# A helical minibinder on the β-sheet of an orphan protein

The surface this binder covers is mostly β-sheet, with loops at its margins. Leucines, a tyrosine and a histidine lie exposed among acidic and basic side chains, so nonpolar and charged patches sit side by side. The target is an orphan protein, and the sequence here may be just one domain of it.

Target: MSEIQFLNVDLELESKHDISALVEDLKRNAVVLHYDKDDYRELARIESSAEVTSPNKAINHLCELIESCSKAALKQWLGCKKRTFDIGFTSGTSPKCYSQAIDVDTLLRISAIGAGIEITLYPIEK

The minibinder has 73 residues and lays two helices against this face.

Starting design: SEEAREEALRDVFQAYKEVEDIANLIVEAAEKIEKTKDGEELKKLISRFRRLLRKHAFAKIRYENAVDFFRRQ

Predicted structure:
């Protein structure tokens, strides 16, 4: 029996410009899973360091970190071509119906910082 | 096109680097677990370690998808 579970929310960033100040500000209170820079672009994937049990809580924590960034980091944030909360779940057969909500206040907060939402289903492991 | 093919190849390399970065985080988490004696802190570290293992598996899938996409270019 495989269980559907919320994994976490990853903040995905892509920019043709430097985002090192943004990554450094977020790193203090979040886990930088990946930060790569080359001559073409910079990419980052960041998750909340807090123990979170829902997409709503994870997104609010990340929003708080972004909202409290320095002016330099916020400028880099606004310059990103991709700013996305990637909500991860394991796929599964139990429960038969699985739901997670993002409430209105959280949706307003996401919109206010100019971020998008992505949902990723993680395949069942053997 | 040549530009699309080159972009797809860059995506492959960057996806591979993500797999490596998460693998390094897993090693670091394992080292912290080895050094931790406090039961409450240890429970948190083990939970994080398990989460990183899942993230690593997901990153490998994303790498495989990037390779497949490149091969179709």
């Amino acid at each position: 029996m495989s269980e559907i579970q919320f994994l976490n929310v990853d903040l995905e960033l892509e920019s043709k410009h430097d985002i090192s100040a943004l990554v450094e500000d977020l790193k203090r209170n979040a886990v930088v899973l990946h930060y790569d820079k080359d001559d073409y672009r910079e990419l980052a994937r960041i998750e909340s360091s807090a123990e979170v049990t829902s997409p709503n809580k994870a997104i609010n924590h990340l929003c708080e970190l972004i909202e409290s960034c320095s002016k330099a980091a916020l400028k880099q944030w606004l310059g990103c071509k991709k700013r996305t909360f990637d909500i991860g779940f394991t796929s599964g057969t139990s429960p038969k119906c699985y739901s997670q909500a993002i409430d209105v206040d959280t949706l307003l907060r996401i919109s206010a910082i100019g971020a998008g939402i992505e949902i990723t289903l993680y395949p069942i492991e053997k | 096109s040549e530009e699309a093919r080159e972009e797809a190849l860059r995506d492959v390399f960057q996806a591979y680097k993500e797999v490596e970065d998460i693998a390094n985080l897993i090693v670091e988490a394992a080292e912290k677990i080895e050094k931790t004696k406090d039961g409450e802190e240890l429970k948190k570290l083990i939970s994080r370690f398990r989460r990183l293992l899942r993230k690593h598996a997901f990153a490998k899938i994303r790498y495989e998808n990037a390779v497949d996409f490149f091969r179709r270019q």

All structures and binding effects described here are computed predictions rather than measurements. Each trial edits the best design so far and is compared with it.

## 1. Arg48 to Met and Phe58 to Leu

With Arg48 changed to Met and Phe58 to Leu, both on helix 2, the binder outperforms the starting design in silico. Met48 rests on target Val31 as the arginine did, but without a charge. Leu58 keeps the phenylalanine's contact with target Tyr122 and also reaches target Leu7. Elsewhere, binder Ser47 gains a hydrogen bond to target Glu51, and binder Arg51 bonds to the backbone of target Ser48 and Ser49, while binder Arg54 loses its bond to target Gln5. Better nonpolar fit is a plausible cause, though neither edit can be credited alone. Both are carried forward.

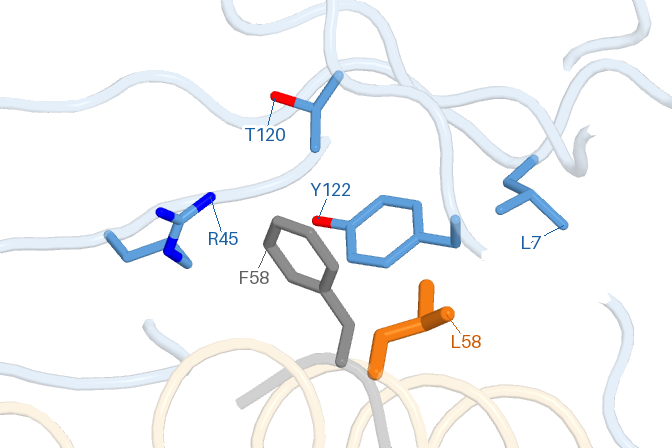
Phe58 to Leu beside target Leu7 and Tyr122, with the old side chain gray, the new one orange and target residues blue. In every panel, a dashed line is a polar contact in that particular model; a bond that most other predictions lack is treated as absent in the text.

## 2. Glu18 to Asn

Changing Glu18 to Asn on helix 1 is predicted to be tolerated, with no gain. Asparagine still lies against target His34 but gives up the salt bridge to target Arg45. That charge pair seems dispensable, although contacts shifting on helix 2 may compensate. Glu18 stays.

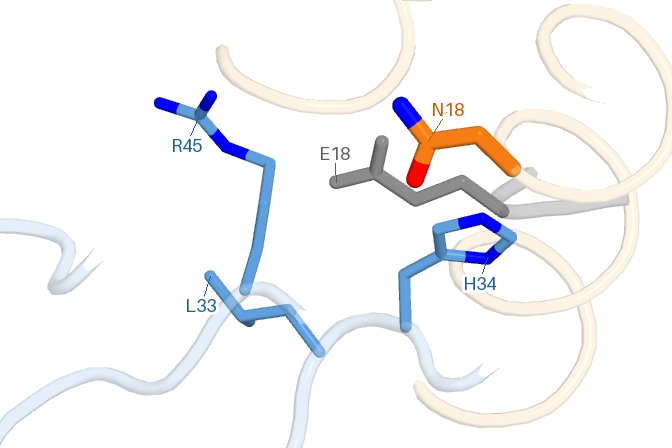
Glu18 to Asn, with target Leu33, His34 and Arg45.

## 3. Asp11 to Gln and Lys17 to Asn

Together, Asp11 to Gln and Lys17 to Asn score level with the best design so far. These helix 1 positions lose their salt bridges, to target Arg41 and Asp36 respectively. Binder Glu7 takes over the pairing with Arg41, which may cushion the loss. Neither edit is kept.

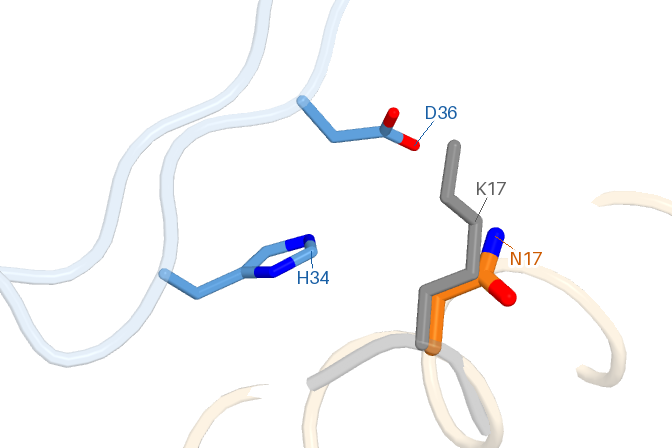
Lys17 to Asn, with target His34 and Asp36.

## 4. Asp11 to Glu

Lengthening Asp11 to Glu leaves predicted binding about the same. The carboxylate still pairs with target Arg41, whose flexible side chain can presumably meet an acid of either length. The design retains Asp11.

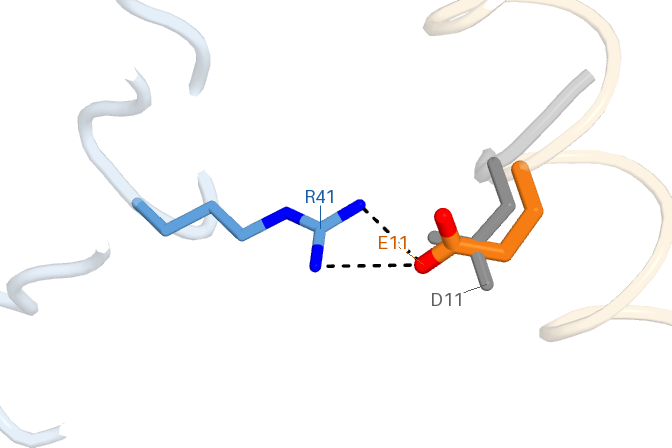
Asp11 to Glu beside target Arg41.

## 5. Ile22 to Trp and Met48 to Val

The combination of Ile22 to Trp and Met48 to Val is predicted to be severely damaging. Beforehand, Ile22 on helix 1 sits on target Leu33 and Met48 on target Val31. The variant cannot be placed reliably, so its contacts are unknown. A bulky indole may crowd the sheet, or the short, branched valine may suit helix 2 poorly. Both edits are dropped.

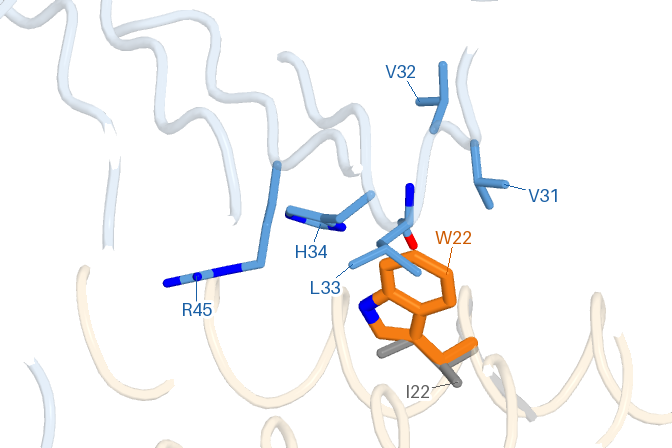
Ile22 to Trp, laid onto the earlier design's pose, near target Val31, Leu33 and His34.

## 6. Arg54 to Lys

Arg54 to Lys, on helix 2, makes no appreciable difference in silico. Arginine lies along target Leu7, whereas lysine only grazes it, suggesting that this contact contributes little here. Arg54 remains.

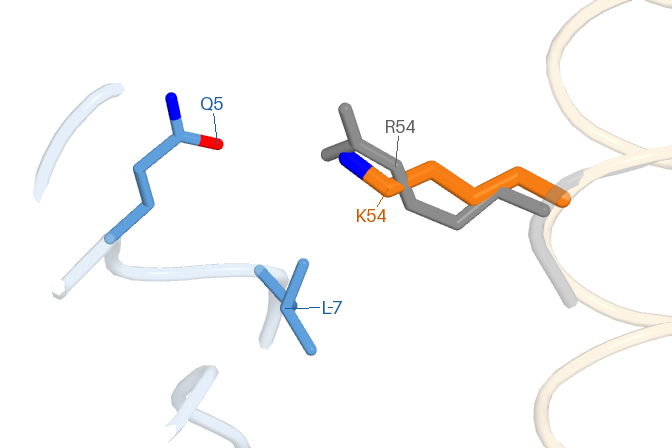
Arg54 to Lys, with target Gln5 and Leu7.

## 7. Gln14 to His

Changing Gln14 to His on helix 1 is predicted to boost binding. Glutamine hydrogen-bonds to target His34 and touches target Leu43. Histidine keeps both partners, bonding to His34 through backbone, and also settles against target Asp36, Lys37 and Asp38, with hydrogen bonds to the aspartates. A compact ring offering both polar nitrogens and a flat face seems to suit this acidic stretch, enough to outweigh the lost salt bridge between binder Lys17 and target Asp36. His14 is carried forward.

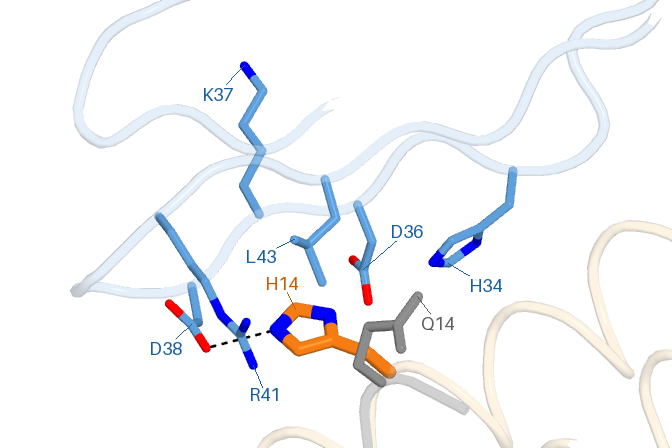
Gln14 to His among target His34, Asp36, Lys37, Asp38 and Leu43.

## 8. His14 to Tyr and Ile61 to Tyr

With His14 to Tyr and Ile61 to Tyr, the modelled interface deteriorates. Tyr14 still bonds to target Asp38 and leans on target Arg41 and Leu43, but loses the hydrogen bonds to target His34 and Asp36. On helix 2, Tyr61 touches target Tyr122 and Pro123 just as isoleucine does. The contacts point to position 14, though the edits are not separated. Neither is kept.

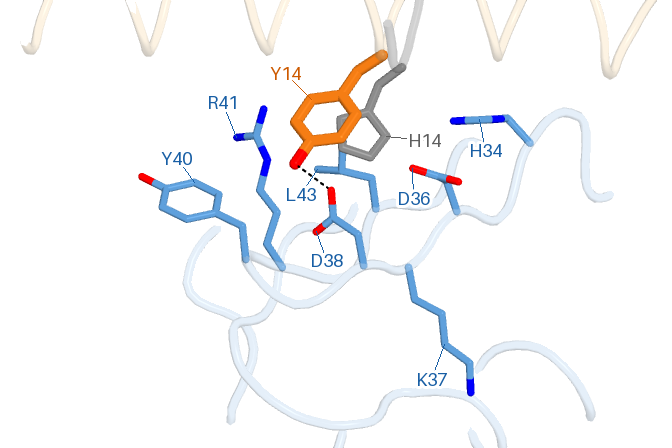
His14 to Tyr, with target His34, Asp36, Asp38, Arg41 and Leu43.

## 9. Met48 to Leu

The Met48 to Leu variant scores about even with the best design so far. Leucine scarcely reaches target Val31, so close packing there appears to matter little. Met48 stays.

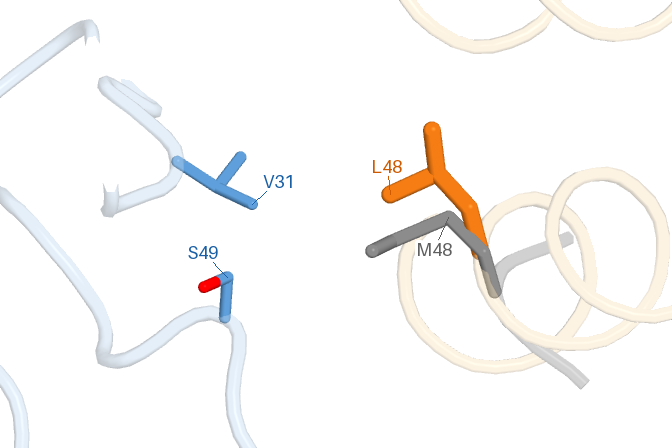
Met48 to Leu near target Val31 and Ser49.

## 10. Ser47 to His and Arg62 to Leu

Ser47 to His and Arg62 to Leu, both on helix 2, are predicted to be tolerated without benefit. His47 loses serine's hydrogen bond to target Glu51. Leu62 removes a positive charge from beside target Arg45 and trades a hydrogen bond to target Tyr122 for nonpolar contact. Relieved repulsion and lost bonds may roughly cancel. The pair is not adopted.

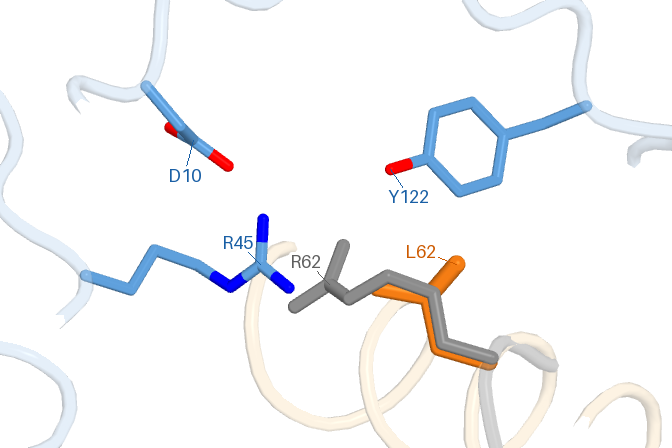
Arg62 to Leu, with target Asp10, Arg45 and Tyr122.

## 11. Arg10 to Val

On its own, Arg10 to Val on helix 1 is predicted to diminish binding. The long arginine lies against Tyr40 in a target loop. Valine loses that contact and merely brushes target Asp38 and Arg41. Binder His14 and Lys17 also lose their packing against target Lys37 and Asp36, so Arg10 may help seat this part of the helix. The arginine is retained.

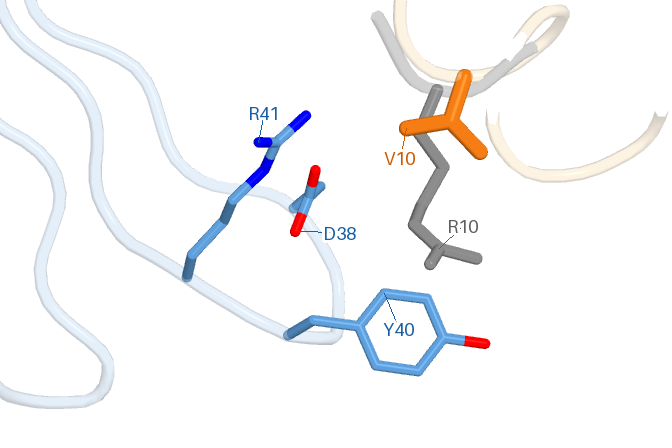
Arg10 to Val, with target Asp38, Tyr40 and Arg41.

## 12. His14 to Tyr and Arg62 to Glu

A variant carrying His14 to Tyr and Arg62 to Glu scores far below the best design so far. Tyr14 touches target His34 and Leu43 but makes none of histidine's hydrogen bonds. Glu62 looks favorable, pairing with target Arg45 and keeping the bond to target Tyr122, yet does not rescue the design. Losing His14 probably contributes, as may binder Ile22 parting from target Leu33, but a cost from Glu62 cannot be excluded. Both edits are discarded.

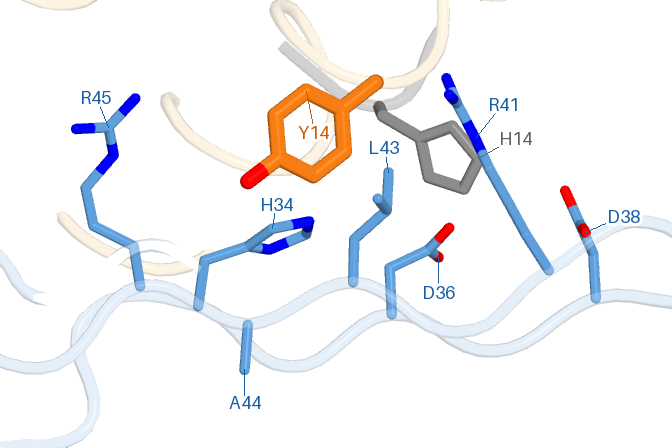
His14 to Tyr, with target His34, Asp36, Asp38 and Leu43.

## 13. Ile22 to Phe and Leu58 to Trp

After the edits Ile22 to Phe and Leu58 to Trp, the binder underperforms in silico. Phe22 still meets target Leu33, and Trp58 keeps target Tyr122 but loses target Leu7. Binder Arg51 loses its bonds to the target backbone, and binder Ile61 comes away from Tyr122. One or both larger rings may disturb how the helices sit. Ile22 and Leu58 stay.

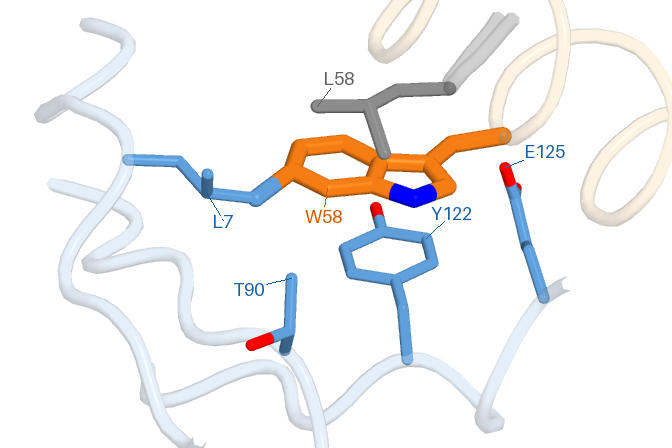
Leu58 to Trp, with target Leu7, Thr90, Tyr122 and Glu125.

## 14. Glu18 to Asn and Arg62 to Asp

The modelled interface deteriorates sharply with Glu18 to Asn and Arg62 to Asp. Asn18 again keeps target His34 and loses the bridge to target Arg45. The short Asp62 finds no stable partner, giving up arginine's contacts with target Arg45 and Tyr122. Since Asn18 alone is tolerated in trial 2, albeit in an earlier design, suspicion falls on Asp62 or on the combination. Neither is carried forward.

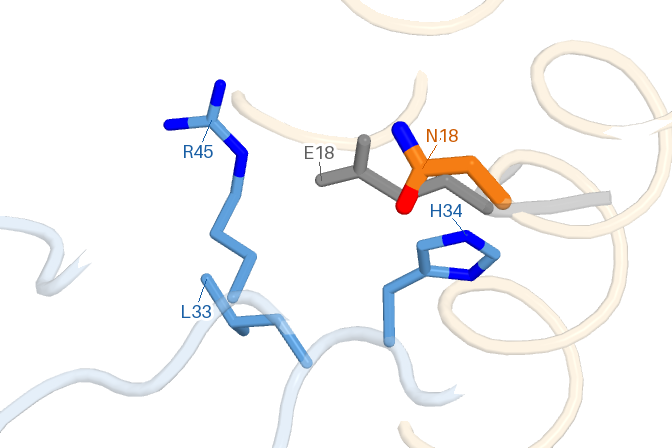
Glu18 to Asn beside target Leu33, His34 and Arg45.

## 15. Asp11 to Val

Asp11 to Val is predicted to be essentially neutral. The salt bridge to target Arg41 goes and, as in trial 3, binder Glu7 steps in, which may explain why position 11 is so permissive. Asp11 is left in place.

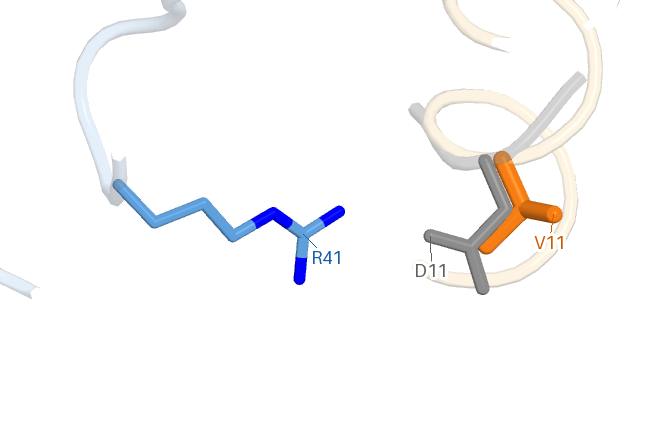
Asp11 to Val beside target Arg41.

## 16. Glu18 to His

With Glu18 changed to His, the modelled interface improves. Histidine stays against target His34 and forgoes the bridge to target Arg45. Binder Asp21, Lys44 and Arg54 gain packing against target His34, Glu51 and Thr90 respectively, while binder Met48 leaves target Val31 and binder Arg51 loses its bonds to the target backbone. Asparagine also removes the charge but brings no gain, so the ring's fit may be what helps, though the contacts do not settle this. His18 is kept.

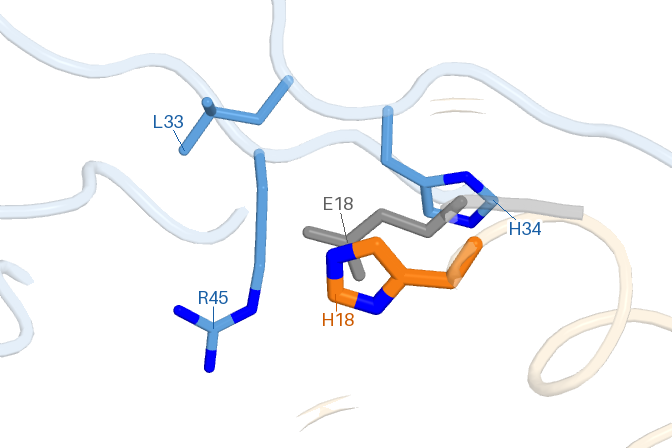
Glu18 to His, with target Leu33, His34 and Arg45.

## What this target wants from a binder

The best design overall comes from trial 16. It carries Gln14 to His, Glu18 to His, Arg48 to Met and Phe58 to Leu, and it far outperforms the start in silico, with a confidently predicted interface.

Final design: SEEAREEALRDVFHAYKHVEDIANLIVEAAEKIEKTKDGEELKKLISMFRRLLRKHALAKIRYENAVDFFRRQ

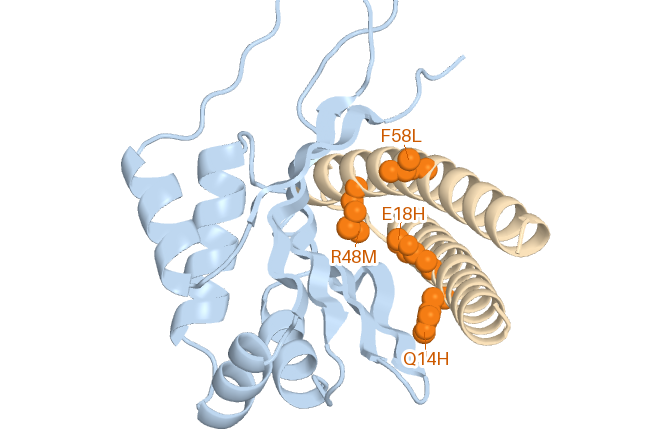
The whole final complex, with the target pale blue, the binder pale orange and side chains that differ from the start as orange spheres.

On helix 1, the predictions favor a long arginine at position 10, reaching target Tyr40 and Asp38, a histidine at 14, bonding to target Asp36 and Asp38, and another histidine at 18, against target His34. Each preference is supported by a single-edit trial. Binder Ile22 and Leu25 cover target Leu33.

On helix 2, the predictions favor Met48 and Leu58 as a pair, with the leucine ending up against target Tyr122 and Pro123. Basic side chains meet the target's acids: binder Lys44 pairs with target Glu51, binder Arg51 with target Glu47, binder Arg54 with target Glu125, and binder Lys55 with target Asp10 and Glu47. The individual worth of these pairs is untested, and the tolerance at binder positions 11 and 17 shows that a modelled salt bridge need not be essential.

The predictions argue against shortening binder Arg10 to valine. On the less direct evidence of paired edits, they also disfavor tyrosine at 14, an acid at 62, and bulky aromatics at 22 and 58, where medium-sized aliphatic side chains appear to suit the sheet better.